Side-chain swaps in a nanobody designed against GroEL

Target, the bacterial molecular chaperone GroEL: MQAARQLRFENLTEIQARTEEIKYYLAEAIKAEKTGKKVEMKKTEEYVIPKELEAKFEEMPQLESSFYKLTPGRQHQYIYHIGQAKRSETRQKRVEKYINQILEGKGMHDK

Starting nanobody, numbered sequentially along the chain: EVQLVESGGGLVQAGGSLRLSCVASGITIAGRPMAWYRQPPGNERDWVATIRGSRTFYADSVKGRFTVSRDNAKNTLYLQMNSLEPEDTATYYCWDRAGRIWGQGTLVTVSS

The predicted pose of the binder on its target:
């Protein structure tokens, strides 16, 4: 018990130093994964802005400005979800559903 | 293979100007939404500017000082940065939204 607590306490500095090293390696791995992931995603998914969202951007320029302020990941979530719908009517309803969240700078799953 | 290569970064004094370039290969940038992002030291990437068609959009912190543009003949995206402040110090990245591709970045350091 005491030895285990001592090891945790004594390892805190090593854990913090290792944490910074891990963050560095994770950032490098994310860069490499983005390169490979971008190539795969280009072949398998459409990442262009759906026409229905573009139409809303033309109607509401503030919405487009707010959309670009979102992180790239949050922008992707909206584009992917809206674009998954086969029917234009459904895509329009999804755009309408998320107008206020986008204006508030929120991702799809934020409350 | 799609590549975005940024250049034009460097050390500049506050109040100065720089023009960044992002040369694209493997895609044609005409008509595509293209953007600039920046990552200050020790911080997350922040949106700077976007160009879509003839429209341009800017983060509040750079409005009136930065201008995004492109030269389709050279397949190059530009960021003209004027009235630079120390807070503009960051690595600047070019971003292709449709392809979800980042450039390698170019470092801008603004000294007081």
């Amino acid at each position: 018990m005491q030895a285990a607590r001592q090891l945790r306490f004594e390892n805190l500095t090593e854990i913090q130093a290792r944490t910074e090293e891990i963050k560095y390696y994770l950032a490098e791995a994310i860069k490499a994964e983005k390169t490979g992931k971008k190539v795969e995603m280009k072949k398998t998914e459409e990442y262009v802005i759906p026409k229905e969202l573009e139409a809303k951007f033309e109607e509401m320029p503030q919405l487009e400005s707010s959309f670009y302020k979102l992180t790239p990941g949050r922008q992707h979530q909206y584009i992917y979800h809206i674009g998954q719908a086969k029917r234009s009517e459904t895509r329009q309803k999804r755009v309408e559903k998320y107008i206020n969240q986008i204006l508030e700078g929120k991702g799809m799953h934020d409350k | 293979e799609v590549q975005l290569v940024e250049s034009g970064g460097g050390l500049v004094q506050a109040g100065g100007s720089l023009r960044l370039s992002c040369v694209a290969s493997g895609i044609t940038i005409a008509g595509r939404p293209m953007a600039w992002y920046r990552q200050p030291p020790g911080n997350e990437r922040d949106w700077v500017a976007t160009i879509r068609g003839s429209r341009t959009f800017y983060a509040d912190s750079v409005k009136g000082r930065f201008t995004v543009s492109r030269d389709n003949a050279k397949n190059t995206l530009y960021l003209q940065m004027n009235s630079l402040e120390p807070e503009d110090t960051a690595t600047y990245y070019c971003w292709d939204r449709a392809g979800r591709i980042w450039g390698q970045g170019t470092l801008v350091t603004v000294s007081s």

All structures and effects on binding were predicted by computation, not measured.

Step 1. R100G was likely a setback. In the binder's CDR3, R100 had rested against target Y47 and H76 and hydrogen-bonded to H76. Glycine has no side chain to make these contacts, which may be why the variant could not be placed reliably on the target. The starting design was kept.

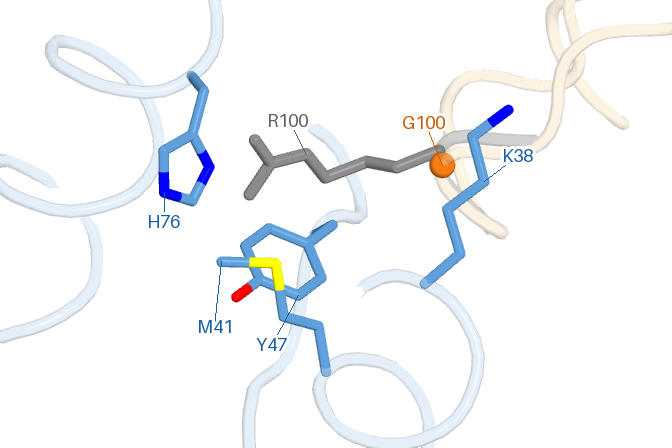
R100G overlaid near target Y47 and H76, with the old side chain in gray, the new residue in orange and target residues in blue. These views use one predicted model apiece and draw its polar contacts as dashes; the text counts only contacts that most of the models share.

Step 2. In silico, the R97K/G99L variant's affinity fell far below that of the best design so far. In CDR3, R97 had touched target Q75 and I79 and hydrogen-bonded to Q75, while G99 had no steady partner. Lysine may have missed that bond, or leucine crowded the loop, but no dependable structure emerged to distinguish these possibilities.

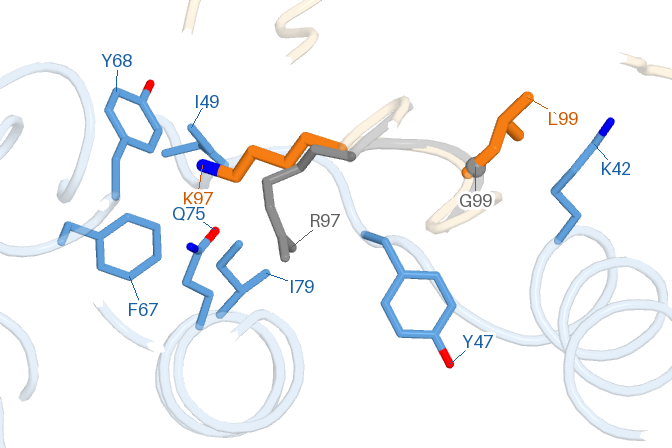
R97K/G99L overlaid near target Y47, I49, Q75 and I79.

Step 3. F57Y/R97Y in the binder was expected to lower affinity for the target. Binder F57, in CDR2, had lain against target E64, S65 and Y68. The swaps added a hydroxyl to that ring and replaced the flexible arginine beside target Q75 with a neutral aromatic. The binding mode became uncertain, and neither swap could be blamed individually.

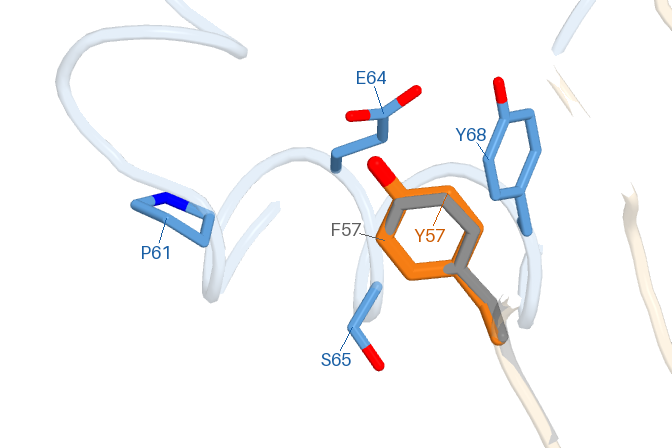
F57Y overlaid near target P61, E64, S65 and Y68.

Step 4. T50F/R52F was expected to weaken the complex greatly. In CDR2, T50 had contacted target Y68, and R52 had formed salt bridges with target E58 and E64. Phenylalanine cannot pair with those carboxylates and may have been too bulky at position 50, although no credible complex was available to check this.

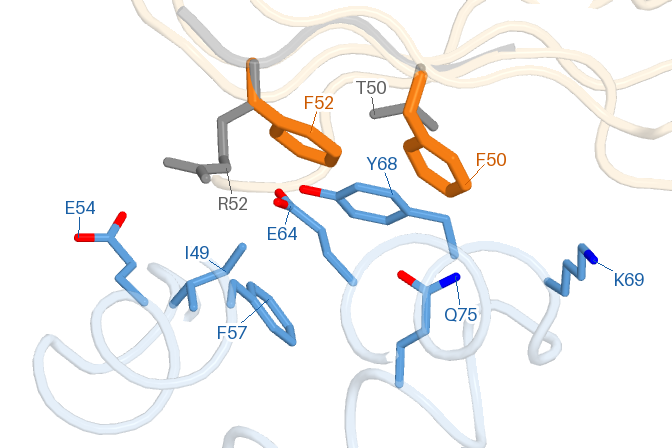
T50F/R52F overlaid near target E54, E64 and Y68.

Step 5. Following T50S, the binder was predicted to bind much more weakly, with no well-defined placement. Serine keeps threonine's hydroxyl and lacks only its methyl group. So large a cost for so small a change suggested that threonine's exact shape mattered beside target Y68.

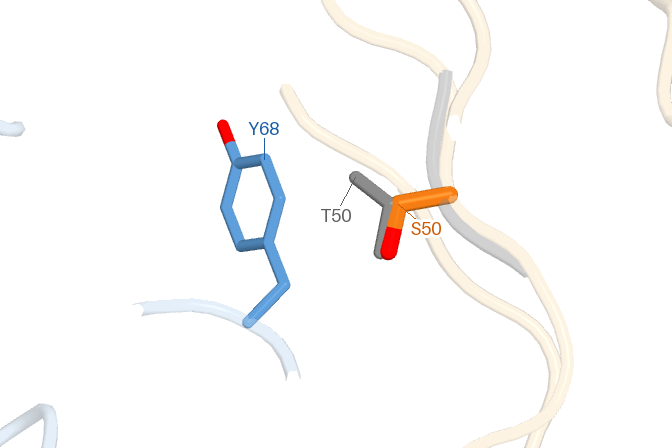
T50S overlaid beside target Y68.

Step 6. When T50Q/R52K was tried, modelled binding dropped sharply. Glutamine put a longer polar chain where threonine had met target Y68. Lysine kept the positive charge but lacked the broad guanidinium group with which R52 had bridged target E58 and E64. Either could have contributed, and the bound geometry was unresolved.

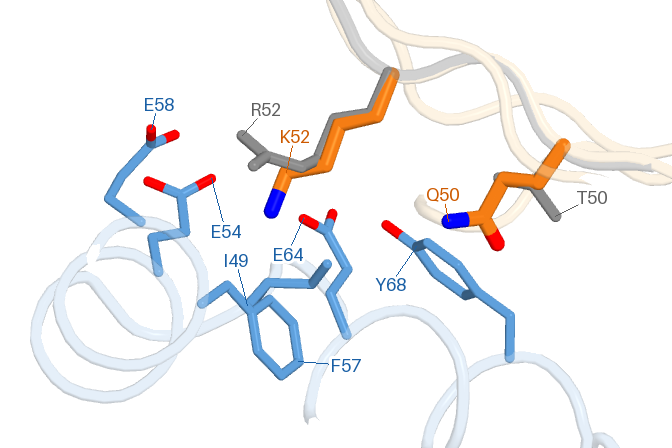
T50Q/R52K overlaid near target E58, E64 and Y68.

Step 7. R55N/A98L was likely a major setback. R55, in CDR2, had leaned on target E58 and formed salt bridges with E58 and E64, whereas A98, in CDR3, had only grazed target Y47 and V48. Lost charge pairing and added bulk were both plausible causes, but the variant gave no trustworthy complex.

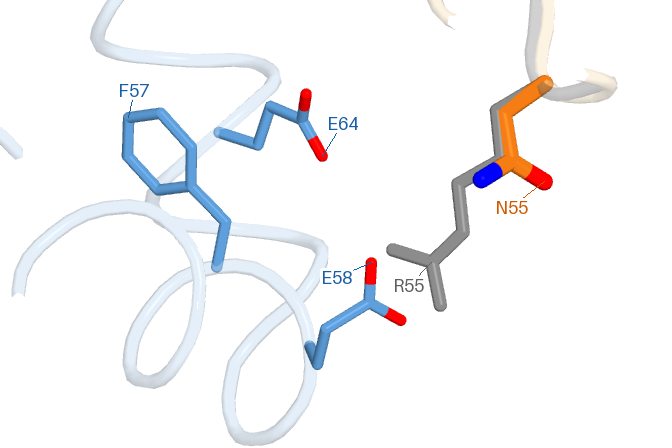
R55N overlaid near target F57, E58 and E64.

Step 8. In silico, the G99S variant's affinity improved over the best design so far. Neither glycine nor serine at this CDR3 position held a steady contact with the target, so direct contacts did not explain the gain. The binder shifted on the target, perhaps because serine altered the loop's preferred shape. G99S was carried forward.

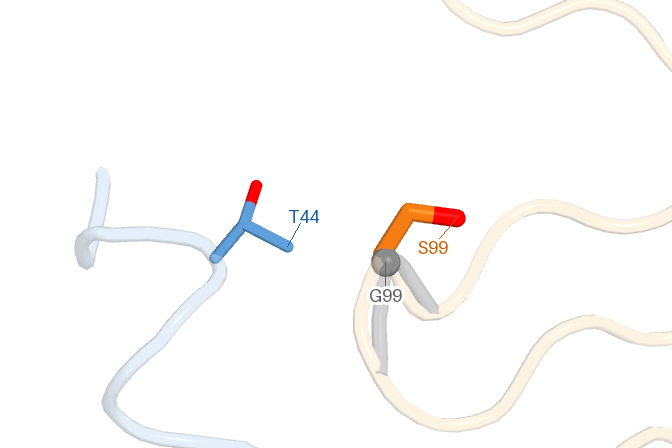
G99S overlaid near target T44.

Step 9. F57L/R100L in the binder was expected to lower affinity substantially. Binder L57 still met target E64 and Y68 but no longer S65, and L100 kept target Y47 but lost H76. As the binder moved, target E58 also lost its salt bridge with R52 and its packing against R55. The smaller leucines apparently covered less of the surface.

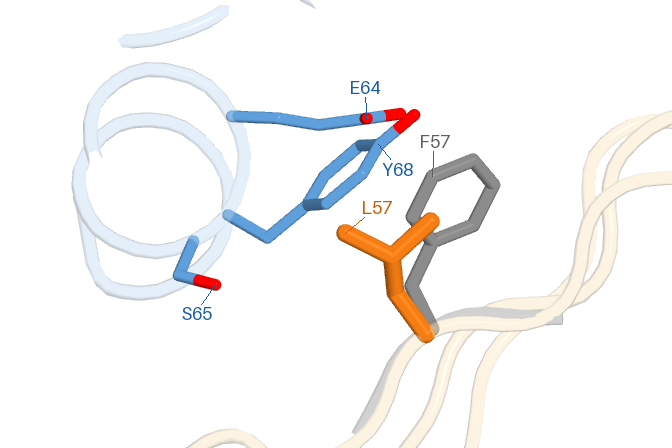
F57L overlaid near target E64, S65 and Y68.

Step 10. R100K was expected to weaken the complex severely. R100 had been lying against target Y47 and H76, and the lysine variant found no convincing position on the target. Since both residues are cationic, charge alone seemed not to account for arginine's contribution in this version of the loop.

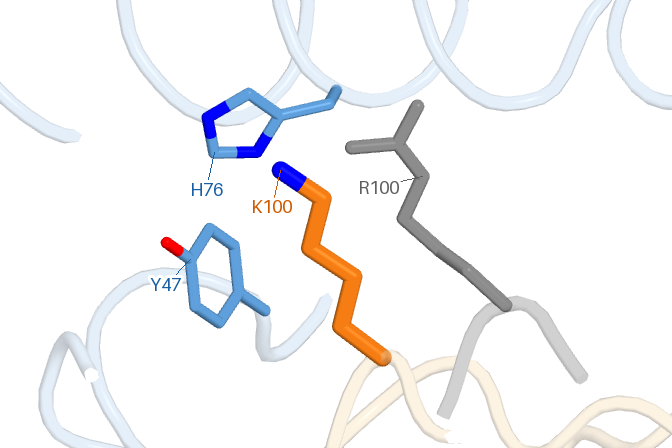
R100K beside target Y47 and H76.

Step 11. Following R97L/A98G, the binder was predicted to bind far more strongly. L97 kept a nonpolar contact with target I79 but gave up arginine's contacts with I49 and Q75. Where A98 had only brushed the target, G98 made a backbone-to-backbone hydrogen bond with target Y47, possibly because glycine allowed a closer approach. The binder shifted, and its R32 gained a salt bridge with target E46. Both swaps were kept, their separate contributions unknown.

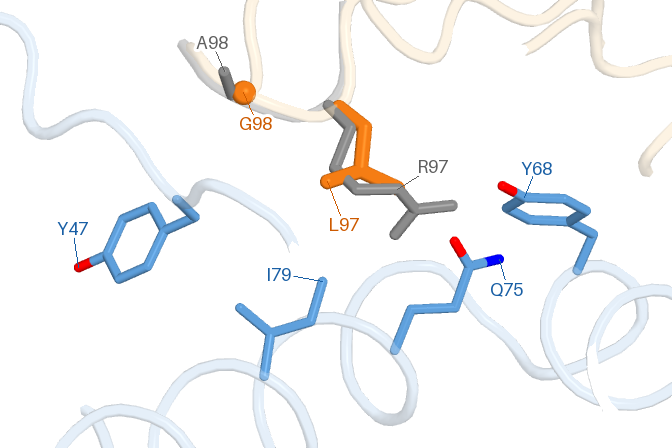
R97L/A98G overlaid near target Y47, Y68, Q75 and I79.

Step 12. When T50S/R55Q was tried, modelled binding fell steeply. S50 still touched target Y68, but Q55 scarcely reached E58 and E64, losing arginine's salt bridges and its hydrogen bond to the backbone of target F57. In the shifted complex, binder R52 lost a salt bridge with target E54, and binder F57 parted from target S65. Given step 5, both swaps may have contributed.

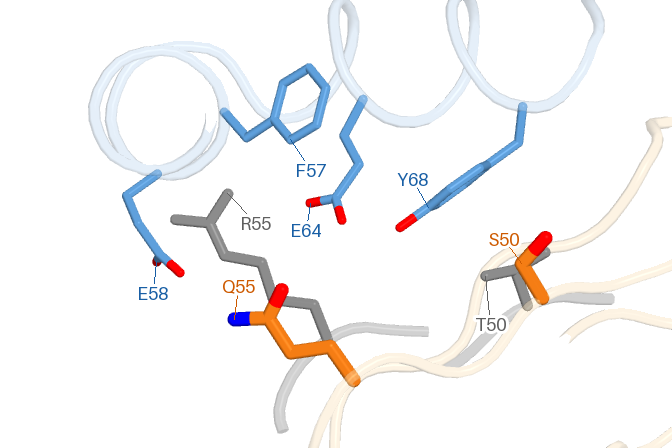
T50S/R55Q beside target F57, E58, E64 and Y68.

Step 13. R55G was likely a large setback. Glycine retained none of arginine's contacts, and neighbouring R52 lost its salt bridge with target E58. New hydrogen bonds from binder Y37 to target Q75 and from R52 to target Y68 did not compensate. This single swap pointed to a need for a long, positive side chain at the acidic patch.

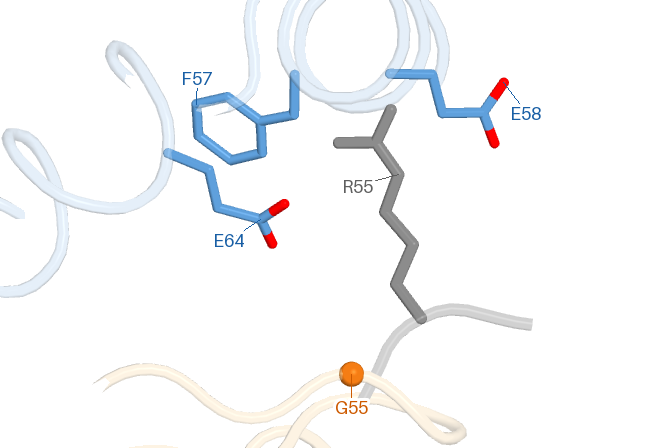
R55G beside target F57, E58 and E64.

Step 14. In silico, the R55N/G98K variant's affinity declined greatly relative to the best design so far. Asparagine removed the charge facing target E58 and E64, while lysine may have hindered the backbone approach that G98 had made to target Y47. Without a reliable bound structure, both explanations remained tentative.

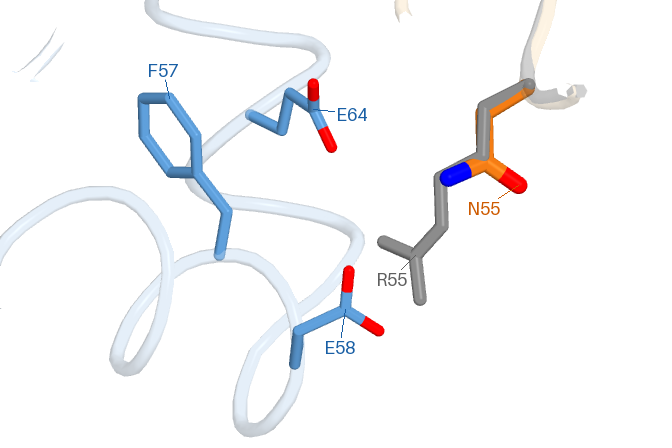
R55N overlaid near target F57, E58 and E64.

Step 15. W95T/L97M in the binder was expected to reduce affinity markedly. In CDR3, W95 had covered target P72 and L97 had met I79; T95 had no stable partner and M97 only skimmed Q75. The binder moved, losing the salt bridge from R32 to target E46 and the contacts of G98 and R100 with target Y47. Removing the large indole ring may have unseated the loop, though that swap was not isolated.

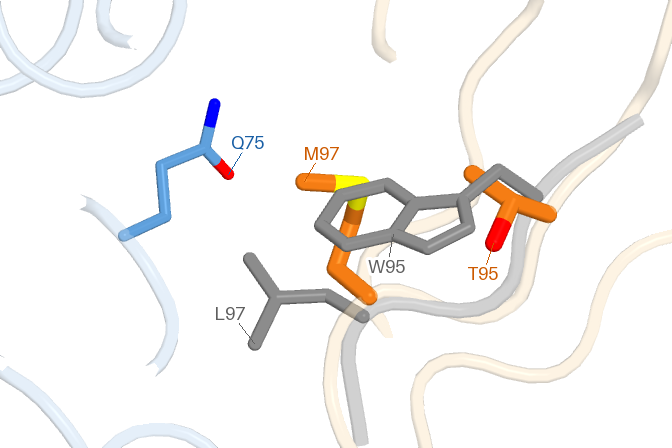
W95T/L97M overlaid near target Q75.

Step 16. T50I/F57Y was expected to weaken the complex considerably. Binder T50 and F57 had both pressed against target Y68, and each was replaced by a larger residue. Crowding around that tyrosine was a reasonable inference, but the variant's placement was too uncertain to show it.

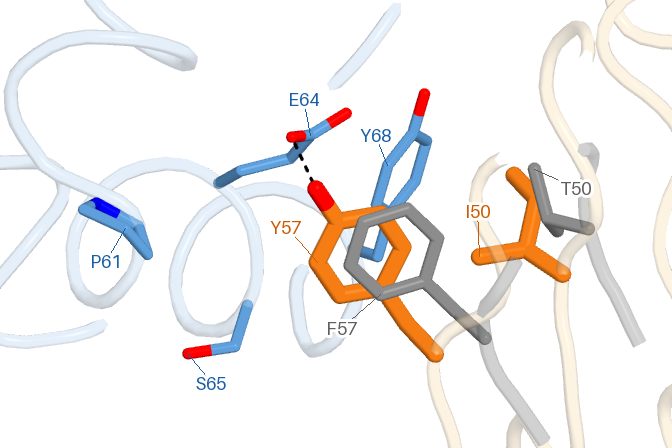
T50I/F57Y beside target P61, E64, S65 and Y68.

Step 17. Following L97M/R100G, the binder was predicted to bind more strongly. Leucine had reached only target I79, whereas the longer, flexible methionine contacted I49, Y68 and I79, with a backbone hydrogen bond to H76. G100 gave up packing against target Y47 and H76 and a salt bridge with E21, but removed a positive charge close to target R18. Binder R52 gained a hydrogen bond to target Y68, and W95 a contact with target Q75. R100G alone had fared worse in step 1, so its effect probably depended on the surrounding loop. Both swaps were carried forward.

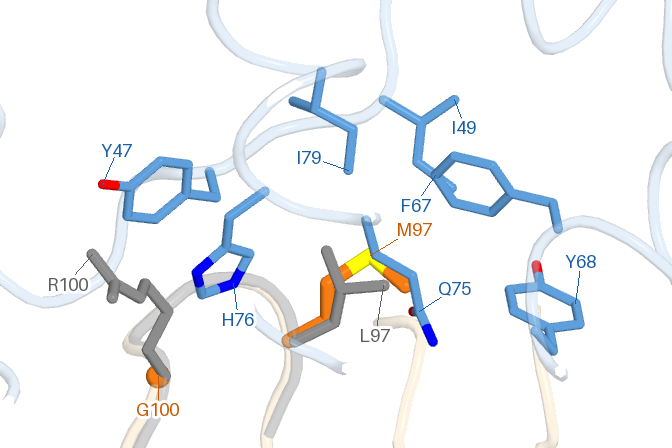
L97M/R100G overlaid near target Y47, I49, Y68, H76 and I79.

Step 18. When W95I was tried, modelled binding dropped heavily. W95 had spanned target P72, Q75 and H76, whereas I95 touched Y47 in a different binding arrangement. Isoleucine is also hydrophobic, so the breadth of the tryptophan ring was probably what mattered, consistent with step 15. The swap was discarded.

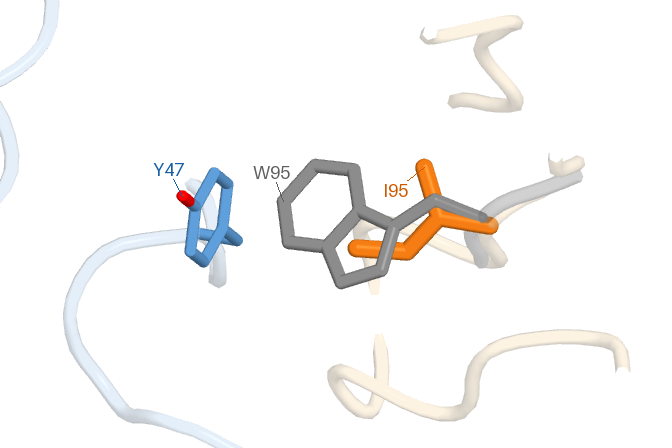
W95I overlaid near target Y47.

The best design overall came from step 17. It carried R97M/A98G/G99S/R100G and was predicted to bind far better than the starting nanobody, with a confidently modelled interface.

Final design: EVQLVESGGGLVQAGGSLRLSCVASGITIAGRPMAWYRQPPGNERDWVATIRGSRTFYADSVKGRFTVSRDNAKNTLYLQMNSLEPEDTATYYCWDMGSGIWGQGTLVTVSS

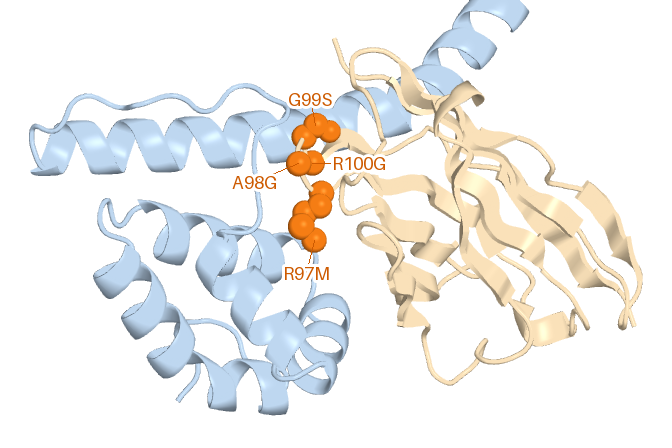
The whole final complex, with the target in pale blue, the binder in pale orange and side chains that differ from the start as orange spheres.

Against this target, the predictions favored arginines at binder positions 52 and 55, paired with target E58 and E64, with R52 also reaching E54. Around target Y68 they favored a small, branched threonine at binder position 50 and phenylalanine at 57. Position 95 called for a broad tryptophan ring over target P72, Q75 and H76. Framework aromatics, never varied, completed this surface: Y37 and W102 on target P72, and W47 on target Y68 and K69.

In the rest of CDR3, the favored combination was a flexible, nonpolar methionine at 97 among target I49, Y68 and I79, glycine at 98 bonded to the backbone of target Y47, and serine at 99. Glycine at 100 was favored only in that company. The predictions argued against neutralizing R55, shrinking W95 or trimming T50 and, on evidence from paired swaps alone, against replacing binder R52 or F57 or adding bulk at positions 50 and 98.